A binder for this site on the DUF3037 domain-containing protein from Weeksellaceae faces a mixed chemical problem: it must cover exposed hydrophobic side chains while accommodating the charged groups and polar backbone around them.

Target sequence: MSDNHLYEYAILRIVPKVEREEFVNVGVIVFCKKADFLEVRIQLNRDRINAFSHELDLDEVEKNLEAIRKVGHGECKESAIAQMEKPERFRWLTAVRSSSLQTSRPHVGLTKDLAQQLIELEKEYLS

The starting design, a 65-residue minibinder with two helices: NEYLKRMMRLVLRDLERMLDVVYDEAQEAIENSGDVDLSEFTKIYNYLVDAAEKEIEKLEKLMKQ

Folding the sequences together gives this model.
């Protein structure tokens, strides 16, 4: 009956060097409670990051981002967060903050195709 | 048709503003405590999103008439 999915999304971003007040988008999270949909996409573009003055260990950043992706998909037995239901996982992921890794606040939208919308968000924010 | 589409955009804008308030409260709680159970905030988020979904469904039904 309803053709539209009401979804939320947030952008994952890293901070190359705190005192410069810059960030680079490195992922997108899409959540739709009613459709039981929670997806995390990561894209770490090393050339783009290396164009900034930064103090990041990019191998460690990549490992941390992969851990976040696994937690979002519920693929981490060691994580209490990964064992939660998807709404709680999304809220914990969008509450994560550190000196080098942040998320945007959640935003809302409508789409007729969640998987296609994820692709469009990747193109808009990560390319 | 354009009127109903505008109303749907207003529902989304209002929802996002309400979610921003809950988000700010949750972040403040994290900063003040450090050991925050986000489950109560999640219930509030779910309530607001569910209410907005119902409004969107009503508007969609009117658009199909």
């Amino acid at each position: 009956m309803s053709d539209n999915h009401l979804y939320e999304y947030a952008i994952l971003r890293i901070v190359p060097k705190v005192e410069r007040e810059e960030f680079v988008n490195v992922g997108v999270i899409v959540f739709c409670k009613k459709a039981d949909f929670l997806e995390v996409r990561i894209q770490l573009n090393r050339d783009r990051i290396n164009a900034f003055s930064h103090e990041l260990d990019l191998d460690e950043v990549e490992k941390n981002l992969e851990a976040i992706r696994k937690v979002g998909h519920g693929e981490c037995k060691e994580s209490a967060i990964a064992q939660m239901e998807k709404p709680e996982r999304f809220r914990w992921l969008t509450a994560v903050r550190s000196s080098s890794l942040q998320t945007s606040r959640p935003h809302v939208g409508l789409t007729k195709d969640l998987a296609q919308q994820l692709i469009e968000l990747e193109k808009e924010y990560l390319s | 048709n354009e009127y109903l589409k505008r109303m749907m955009r207003l529902v989304l804008r209002d929802l996002e503003r309400m979610l921003d308030v809950v988000y700010d409260e949750a972040q403040e709680a994290i900063e003040n405590s450090g050991d925050v159970d986000l489950s109560e905030f999640t219930k509030i988020y779910n309530y607001l999103v569910d209410a907005a979904e119902k409004e969107i469904e009503k508007l969609e039904k009117l658009m199909k008439q």

Every structure and outcome here comes from computational prediction, and no binding has been measured. Each candidate is made from, and compared with, the working design, meaning the best so far.

## Candidate 1

Problem: E16L in helix 1 joins Y45F and V49L in helix 2. How does this more hydrophobic binder fare?

Solution: Predicted affinity falls sharply, and the substitutions are dropped. In the starting design, binder E16 hydrogen-bonds to target H107 and the V108 backbone, which a leucine side chain cannot do. Binder Y45 rests against target R91, and V49 grazes target L6 and E8. The candidate has no reliable bound structure, so the lost hydrogen bonds are only one possible cause.

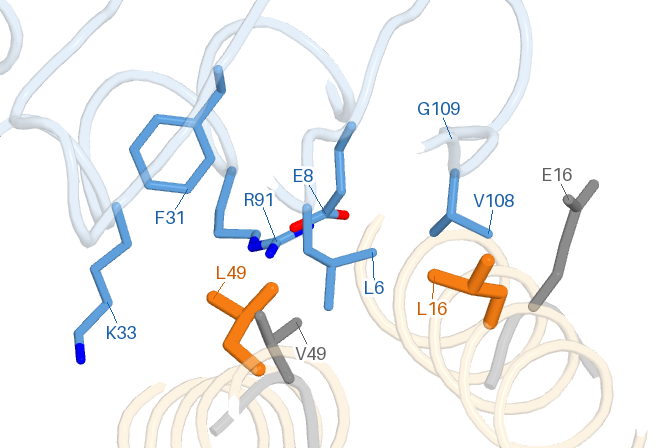
E16L and V49L are overlaid on the earlier pose near target L6, E8 and V108, with old side chains gray, new ones orange and target residues blue. Only one of the repeated predictions is pictured each time, with dashes for its possible hydrogen bonds; the description keeps to bonds found in a majority of the models.

## Candidate 2

Problem: What happens when E60Q removes a negative charge late in helix 2?

Solution: Predicted affinity is much lower, so the starting design stays. Binder E60 hydrogen-bonds to target S2 and N4, including the N4 backbone. Glutamine is similar in size and can also form hydrogen bonds, yet this candidate cannot be placed with confidence. The contacts do not explain the loss.

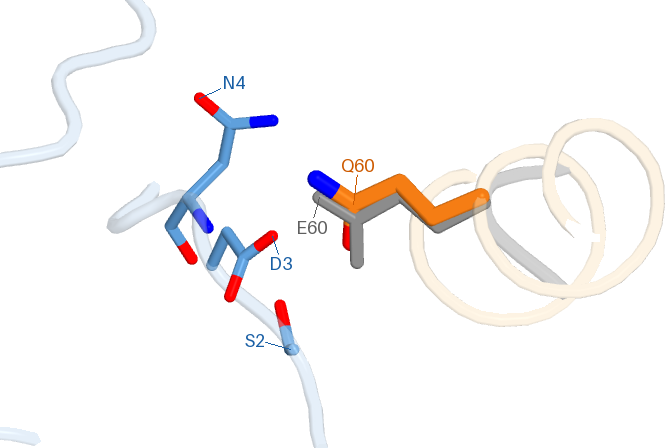
E60Q is overlaid on the earlier pose beside target S2, D3 and N4.

## Candidate 3

Problem: N46D turns an amide into an acid in helix 2. What follows?

Solution: Predicted affinity rises, and N46D enters the working design. Binder N46 lies against target K33; aspartate keeps that contact and adds a salt bridge, a likely source of the gain. Binder D50 meanwhile loses its own bridge to K33. Farther away, binder S39 gains a backbone hydrogen bond to target E88, while binder D37 comes close to that residue's like charge.

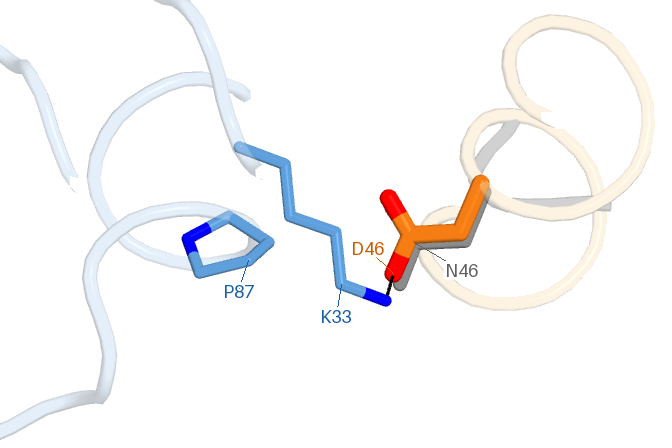
N46D is shown with target K33 and P87.

## Candidate 4

Problem: How does E53N, a shorter and neutral side chain in helix 2, compare?

Solution: Predicted affinity falls steeply, and E53 is retained. This binder glutamate sits against target L6, and no dependable complex emerges with asparagine. The shorter side chain may offer too little hydrocarbon to cover the leucine, although the lost charge could also matter.

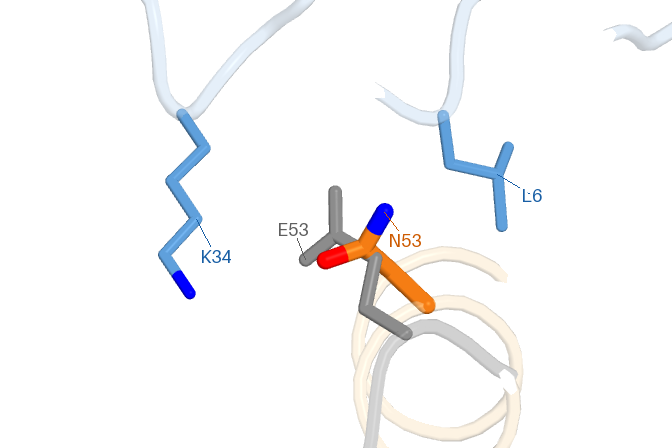
E53N appears on the earlier pose with target L6 and K34.

## Candidate 5

Problem: L12V and L19D replace two leucines in helix 1. What is the effect?

Solution: The pair gives far lower predicted affinity and is discarded. Binder L12 covers target L6, V108, G109 and L110, while L19 lightly brushes target E8 and V108. The new placement is uncertain. Valine may underfill the hydrophobic patch, and aspartate may be repelled by target E8, but their effects cannot be separated.

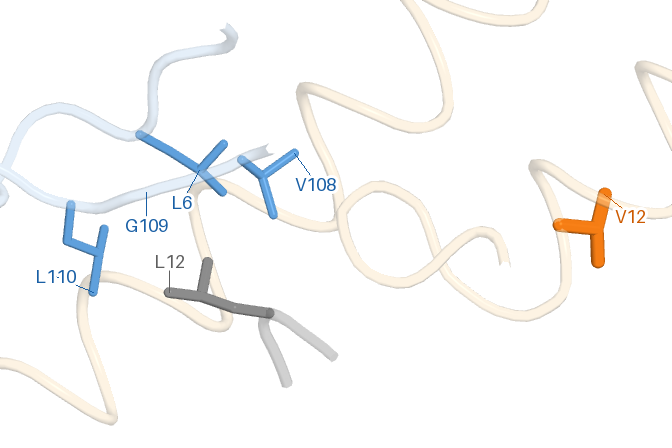
L12V is overlaid on the earlier pose by target L6, V108, G109 and L110.

## Candidate 6

Problem: What comes of combining Q27M in helix 1 with Y45F and E60Q in helix 2?

Solution: Predicted affinity is higher, and all three are carried forward. Binder Q27 hardly reaches target A95 and R97, whereas the flexible, nonpolar methionine settles against both. Binder F45 keeps the contact with target R91 without tyrosine's hydroxyl. Binder Q60 retains a hydrogen bond to target S2 but loses that to N4. Elsewhere, binder E16 regains packing with target V108, and binder Y23 meets target T94.

The methionine's packing is a plausible contributor, though it is not isolated. E60Q, costly alone in the starting design, is accommodated here, which suggests that its effect depends on the rest of the sequence.

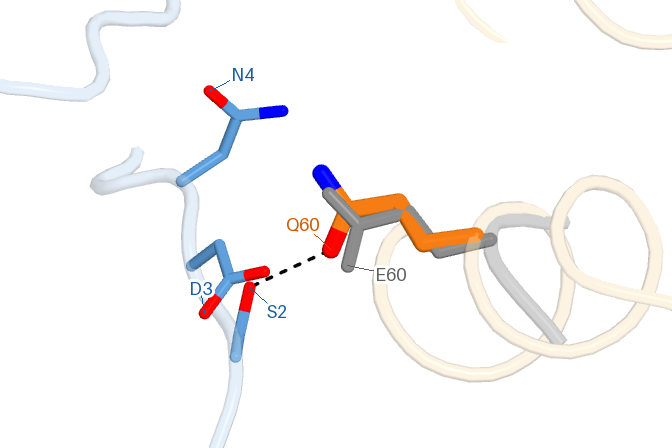
E60Q is shown with target S2, D3 and N4.

## Candidate 7

Problem: E16Q removes an acid from helix 1, and I44E adds one to helix 2. How does the exchange fare?

Solution: Predicted affinity rises, so both join the working design. Binder Q16 gives up glutamate's hydrogen bond to target H107 but bonds to the backbone of P106 as well as V108, still lying against H107 and V108. An amide can both donate and accept hydrogen bonds, which may suit this exposed backbone. Binder Q60 also gains hydrogen bonds to target N4. Binder position 44 makes no lasting contact before or after, though an indirect contribution remains possible.

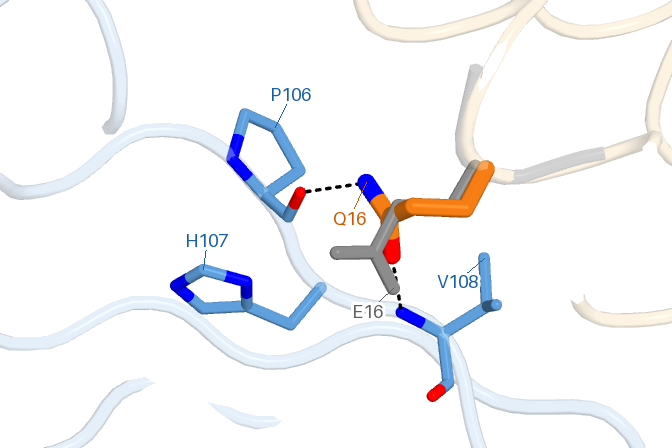
E16Q is shown beside target P106, H107 and V108.

## Candidate 8

Problem: What do T42V and E53N do together in helix 2?

Solution: Predicted affinity is far lower, and neither is kept. Binder T42 nestles against target P87, E88 and R91, and binder E53 against target L6 and K34. The candidate has no trustworthy bound arrangement. E53N is already costly alone in candidate 4, so this result says little about valine.

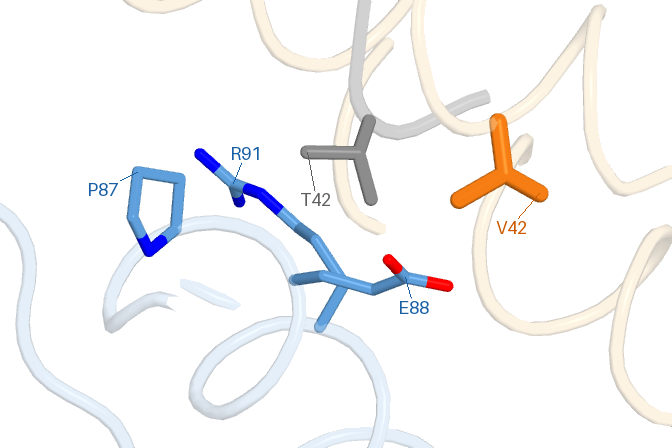
T42V appears on the earlier pose with target P87, E88 and R91.

## Candidate 9

Problem: E57D shortens an acid in helix 2 by one methylene group. What results?

Solution: Predicted affinity falls a long way, leaving the working design unchanged. Binder E57 forms a salt bridge with target K34. Aspartate keeps the charge but has less reach and is generally less favorable in a helix. Either could matter, but without a reliable new structure the cause is unresolved.

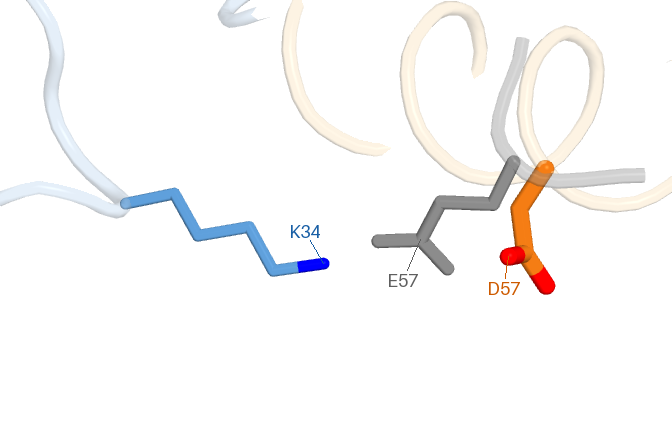
E57D is overlaid on the earlier pose next to target K34.

## Candidate 10

Problem: How does the binder respond to L12M in helix 1, D37L in the loop and E57R in helix 2?

Solution: Predicted affinity is about the same, and the working design stays. Binder M12 covers the same target residues as leucine: L6, V108, G109 and L110. D37L removes the like charge near target E88 and makes no steady contact, while binder R57 loses the salt bridge and only skims target K34. Binder L38 gains packing with target M84, but hydrogen bonds from binder S39 to target E88 and from binder Q60 to target N4 are lost.

Gains and losses may cancel. The K34 bridge appears dispensable in this combination, so its loss alone is a doubtful explanation for E57D.

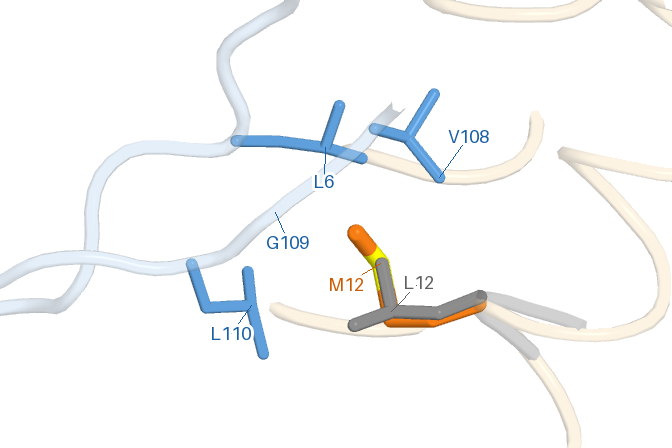
L12M is shown with target L6, V108, G109 and L110.

## Candidate 11

Problem: L12E in helix 1 comes with I56T and Q60S in helix 2. What is the outcome?

Solution: Predicted affinity is much lower, and all three are set aside. Binder E12 still meets target V108, G109 and L110 and adds a hydrogen bond to the L110 backbone, but it loses L6. Binder T56 scarcely reaches target L110, which isoleucine covers, and binder S60 loses glutamine's hydrogen bonds to target N4. Binder L38 also loses contact with target R91. Thinner hydrophobic cover and shorter reach probably outweigh the new bond.

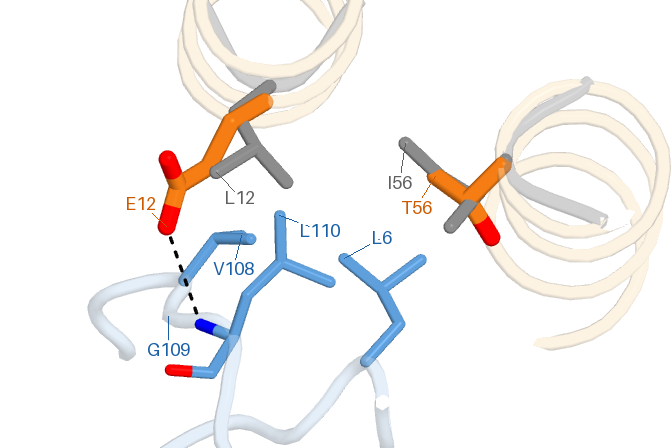
L12E and I56T are shown with target L6, V108, G109 and L110.

## Candidate 12

Problem: What does T42V do alone, exchanging a hydroxyl for a methyl in helix 2?

Solution: Predicted affinity falls sharply, so threonine remains. Binder T42 fits against target P87, E88 and R91, whereas the valine candidate finds no convincing placement. Since the side chains are similar in size, the hydroxyl may better suit these charged neighbors, although no specific hydrogen bond accounts for the preference.

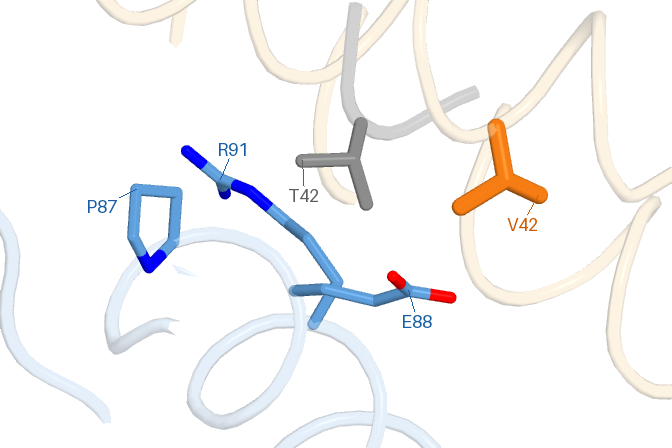
T42V is overlaid on the earlier pose among target P87, E88 and R91.

## Candidate 13

Problem: E53N and E57D shorten side chains one turn apart in helix 2. How does the pair perform?

Solution: Far lower predicted affinity rules the pair out. Binder E53 contacts target L6 and K34, and binder E57 pairs with the charge of K34. The new contacts cannot be established. Each substitution is costly alone, and there is no sign that either compensates for the other.

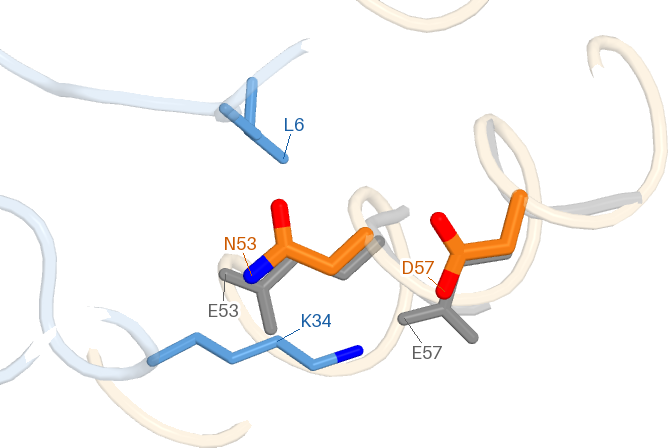
E53N and E57D appear on the earlier pose with target L6 and K34.

## Candidate 14

Problem: What follows when K64R swaps one basic residue for another at the end of helix 2?

Solution: Predicted affinity falls greatly, and lysine is kept. Binder K64 makes a salt bridge with target D3. Arginine could in principle do the same, yet no reliable complex is predicted. Its broader charged group may fit differently, but the contacts do not explain so large an effect.

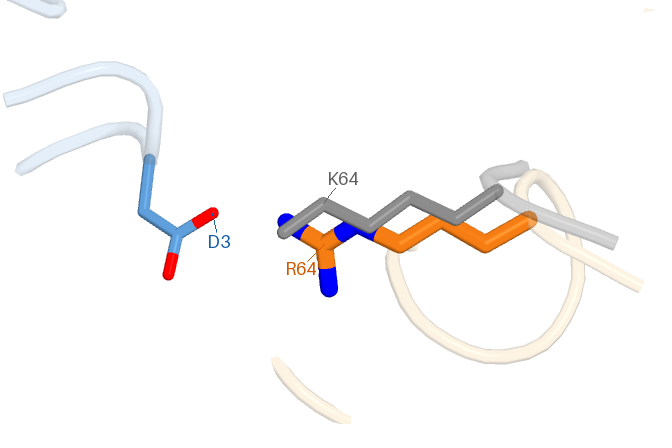
K64R is overlaid on the earlier pose beside target D3.

## Candidate 15

Problem: A26L enlarges a nonpolar side chain in helix 1. What happens?

Solution: Predicted affinity is much lower, so alanine stays. Binder A26 has no persistent target contact, and the leucine candidate's position is uncertain. The added bulk might crowd the interface or disturb the binder's own helices, though no contact demonstrates this.

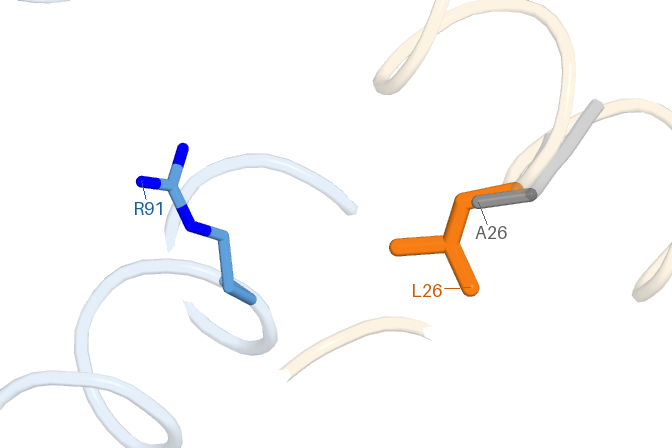
A26L appears on the earlier pose with target R91.

## Candidate 16

Problem: How does Q16E in helix 1 fare alongside L38I and D46S in helix 2?

Solution: Predicted affinity falls steeply, and none is adopted. Binder Q16 bonds to the backbone of target P106 and V108, L38 leans on target R91 and W92, and D46 bridges to target K33. Glutamate lacks the amide's donor, isoleucine branches closer to the backbone, and serine has no charge. With no dependable new structure, the loss cannot be assigned among them.

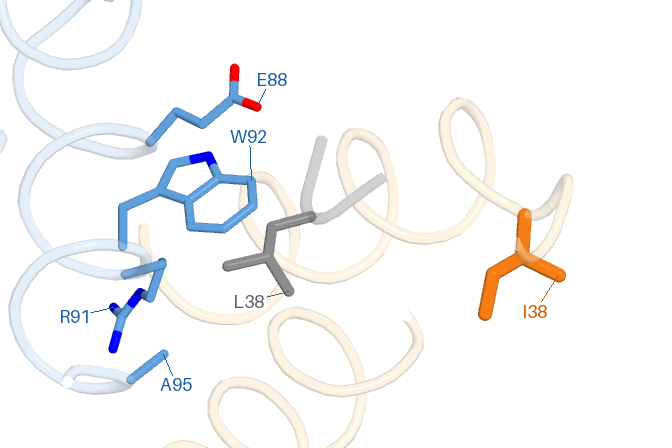
L38I is overlaid on the earlier pose near target E88, R91, W92 and A95.

## Candidate 17

Problem: What results from V11I in helix 1 with L38F and E57D in helix 2?

Solution: Predicted affinity is far lower, and the working design stands. Binder V11 has no steady target contact, L38 meets target R91 and W92, and E57 bridges to target K34. The candidate cannot be positioned reliably. E57D alone causes a large fall, so the other two substitutions remain unjudged.

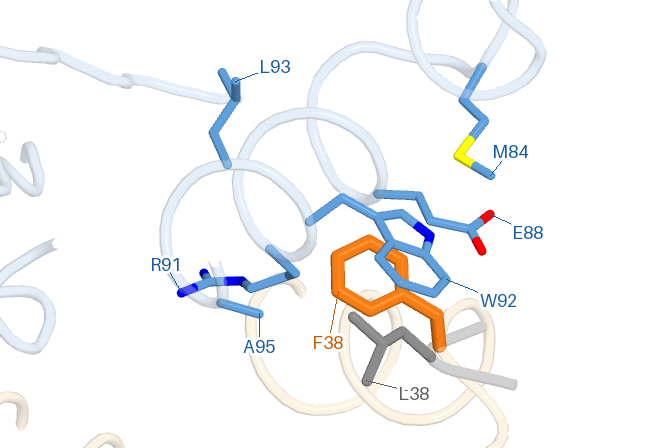
L38F appears on the earlier pose near target M84, R91 and W92.

## The resulting design

Candidate 7 is the best overall, with much higher predicted affinity than the start. It carries E16Q, Q27M, I44E, Y45F, N46D and E60Q.

Final sequence: NEYLKRMMRLVLRDLQRMLDVVYDEAMEAIENSGDVDLSEFTKEFDYLVDAAEKEIEKLQKLMKQ

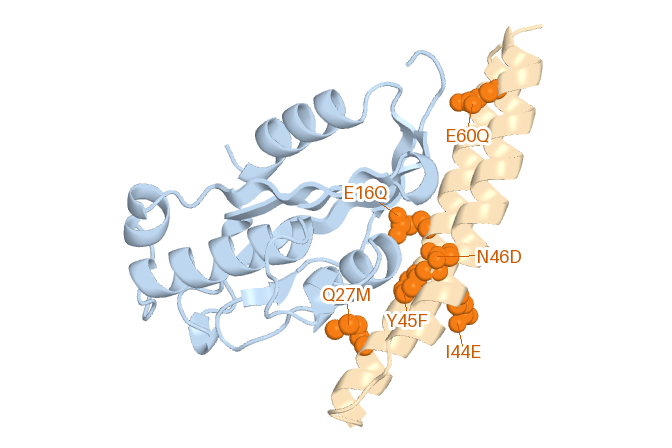
The whole final complex shows the target in pale blue, the binder in pale orange and side chains that differ from the start as orange spheres.

## What this target wants

The predictions favor hydrophobic cover over target L6, V108 and L110, supplied by binder L12, L15 and I56, with methionine tolerated at 12 in one combination. Beside this patch, an amide at binder 16 matches the backbone of target P106 and V108. Binder Y23, M27, L38 and F45 cover the target stretch from R91 to R97, and threonine is preferred to valine at binder 42.

Around that packing, the favored design pairs binder D46 and D50 with target K33, D20 and D24 with target R105, E57 with target K34, and K64 with target D3, while binder Q60 hydrogen-bonds to target N4. Of the retained substitutions, only N46D shows a predicted benefit in isolation.

The predictions argue against shortening the binder through E53N or E57D, adding bulk through A26L, or treating arginine as equivalent to K64. Combinations that shrink or add charge to the hydrophobic cover also fare poorly. At this site, side-chain length and shape appear to matter alongside charge.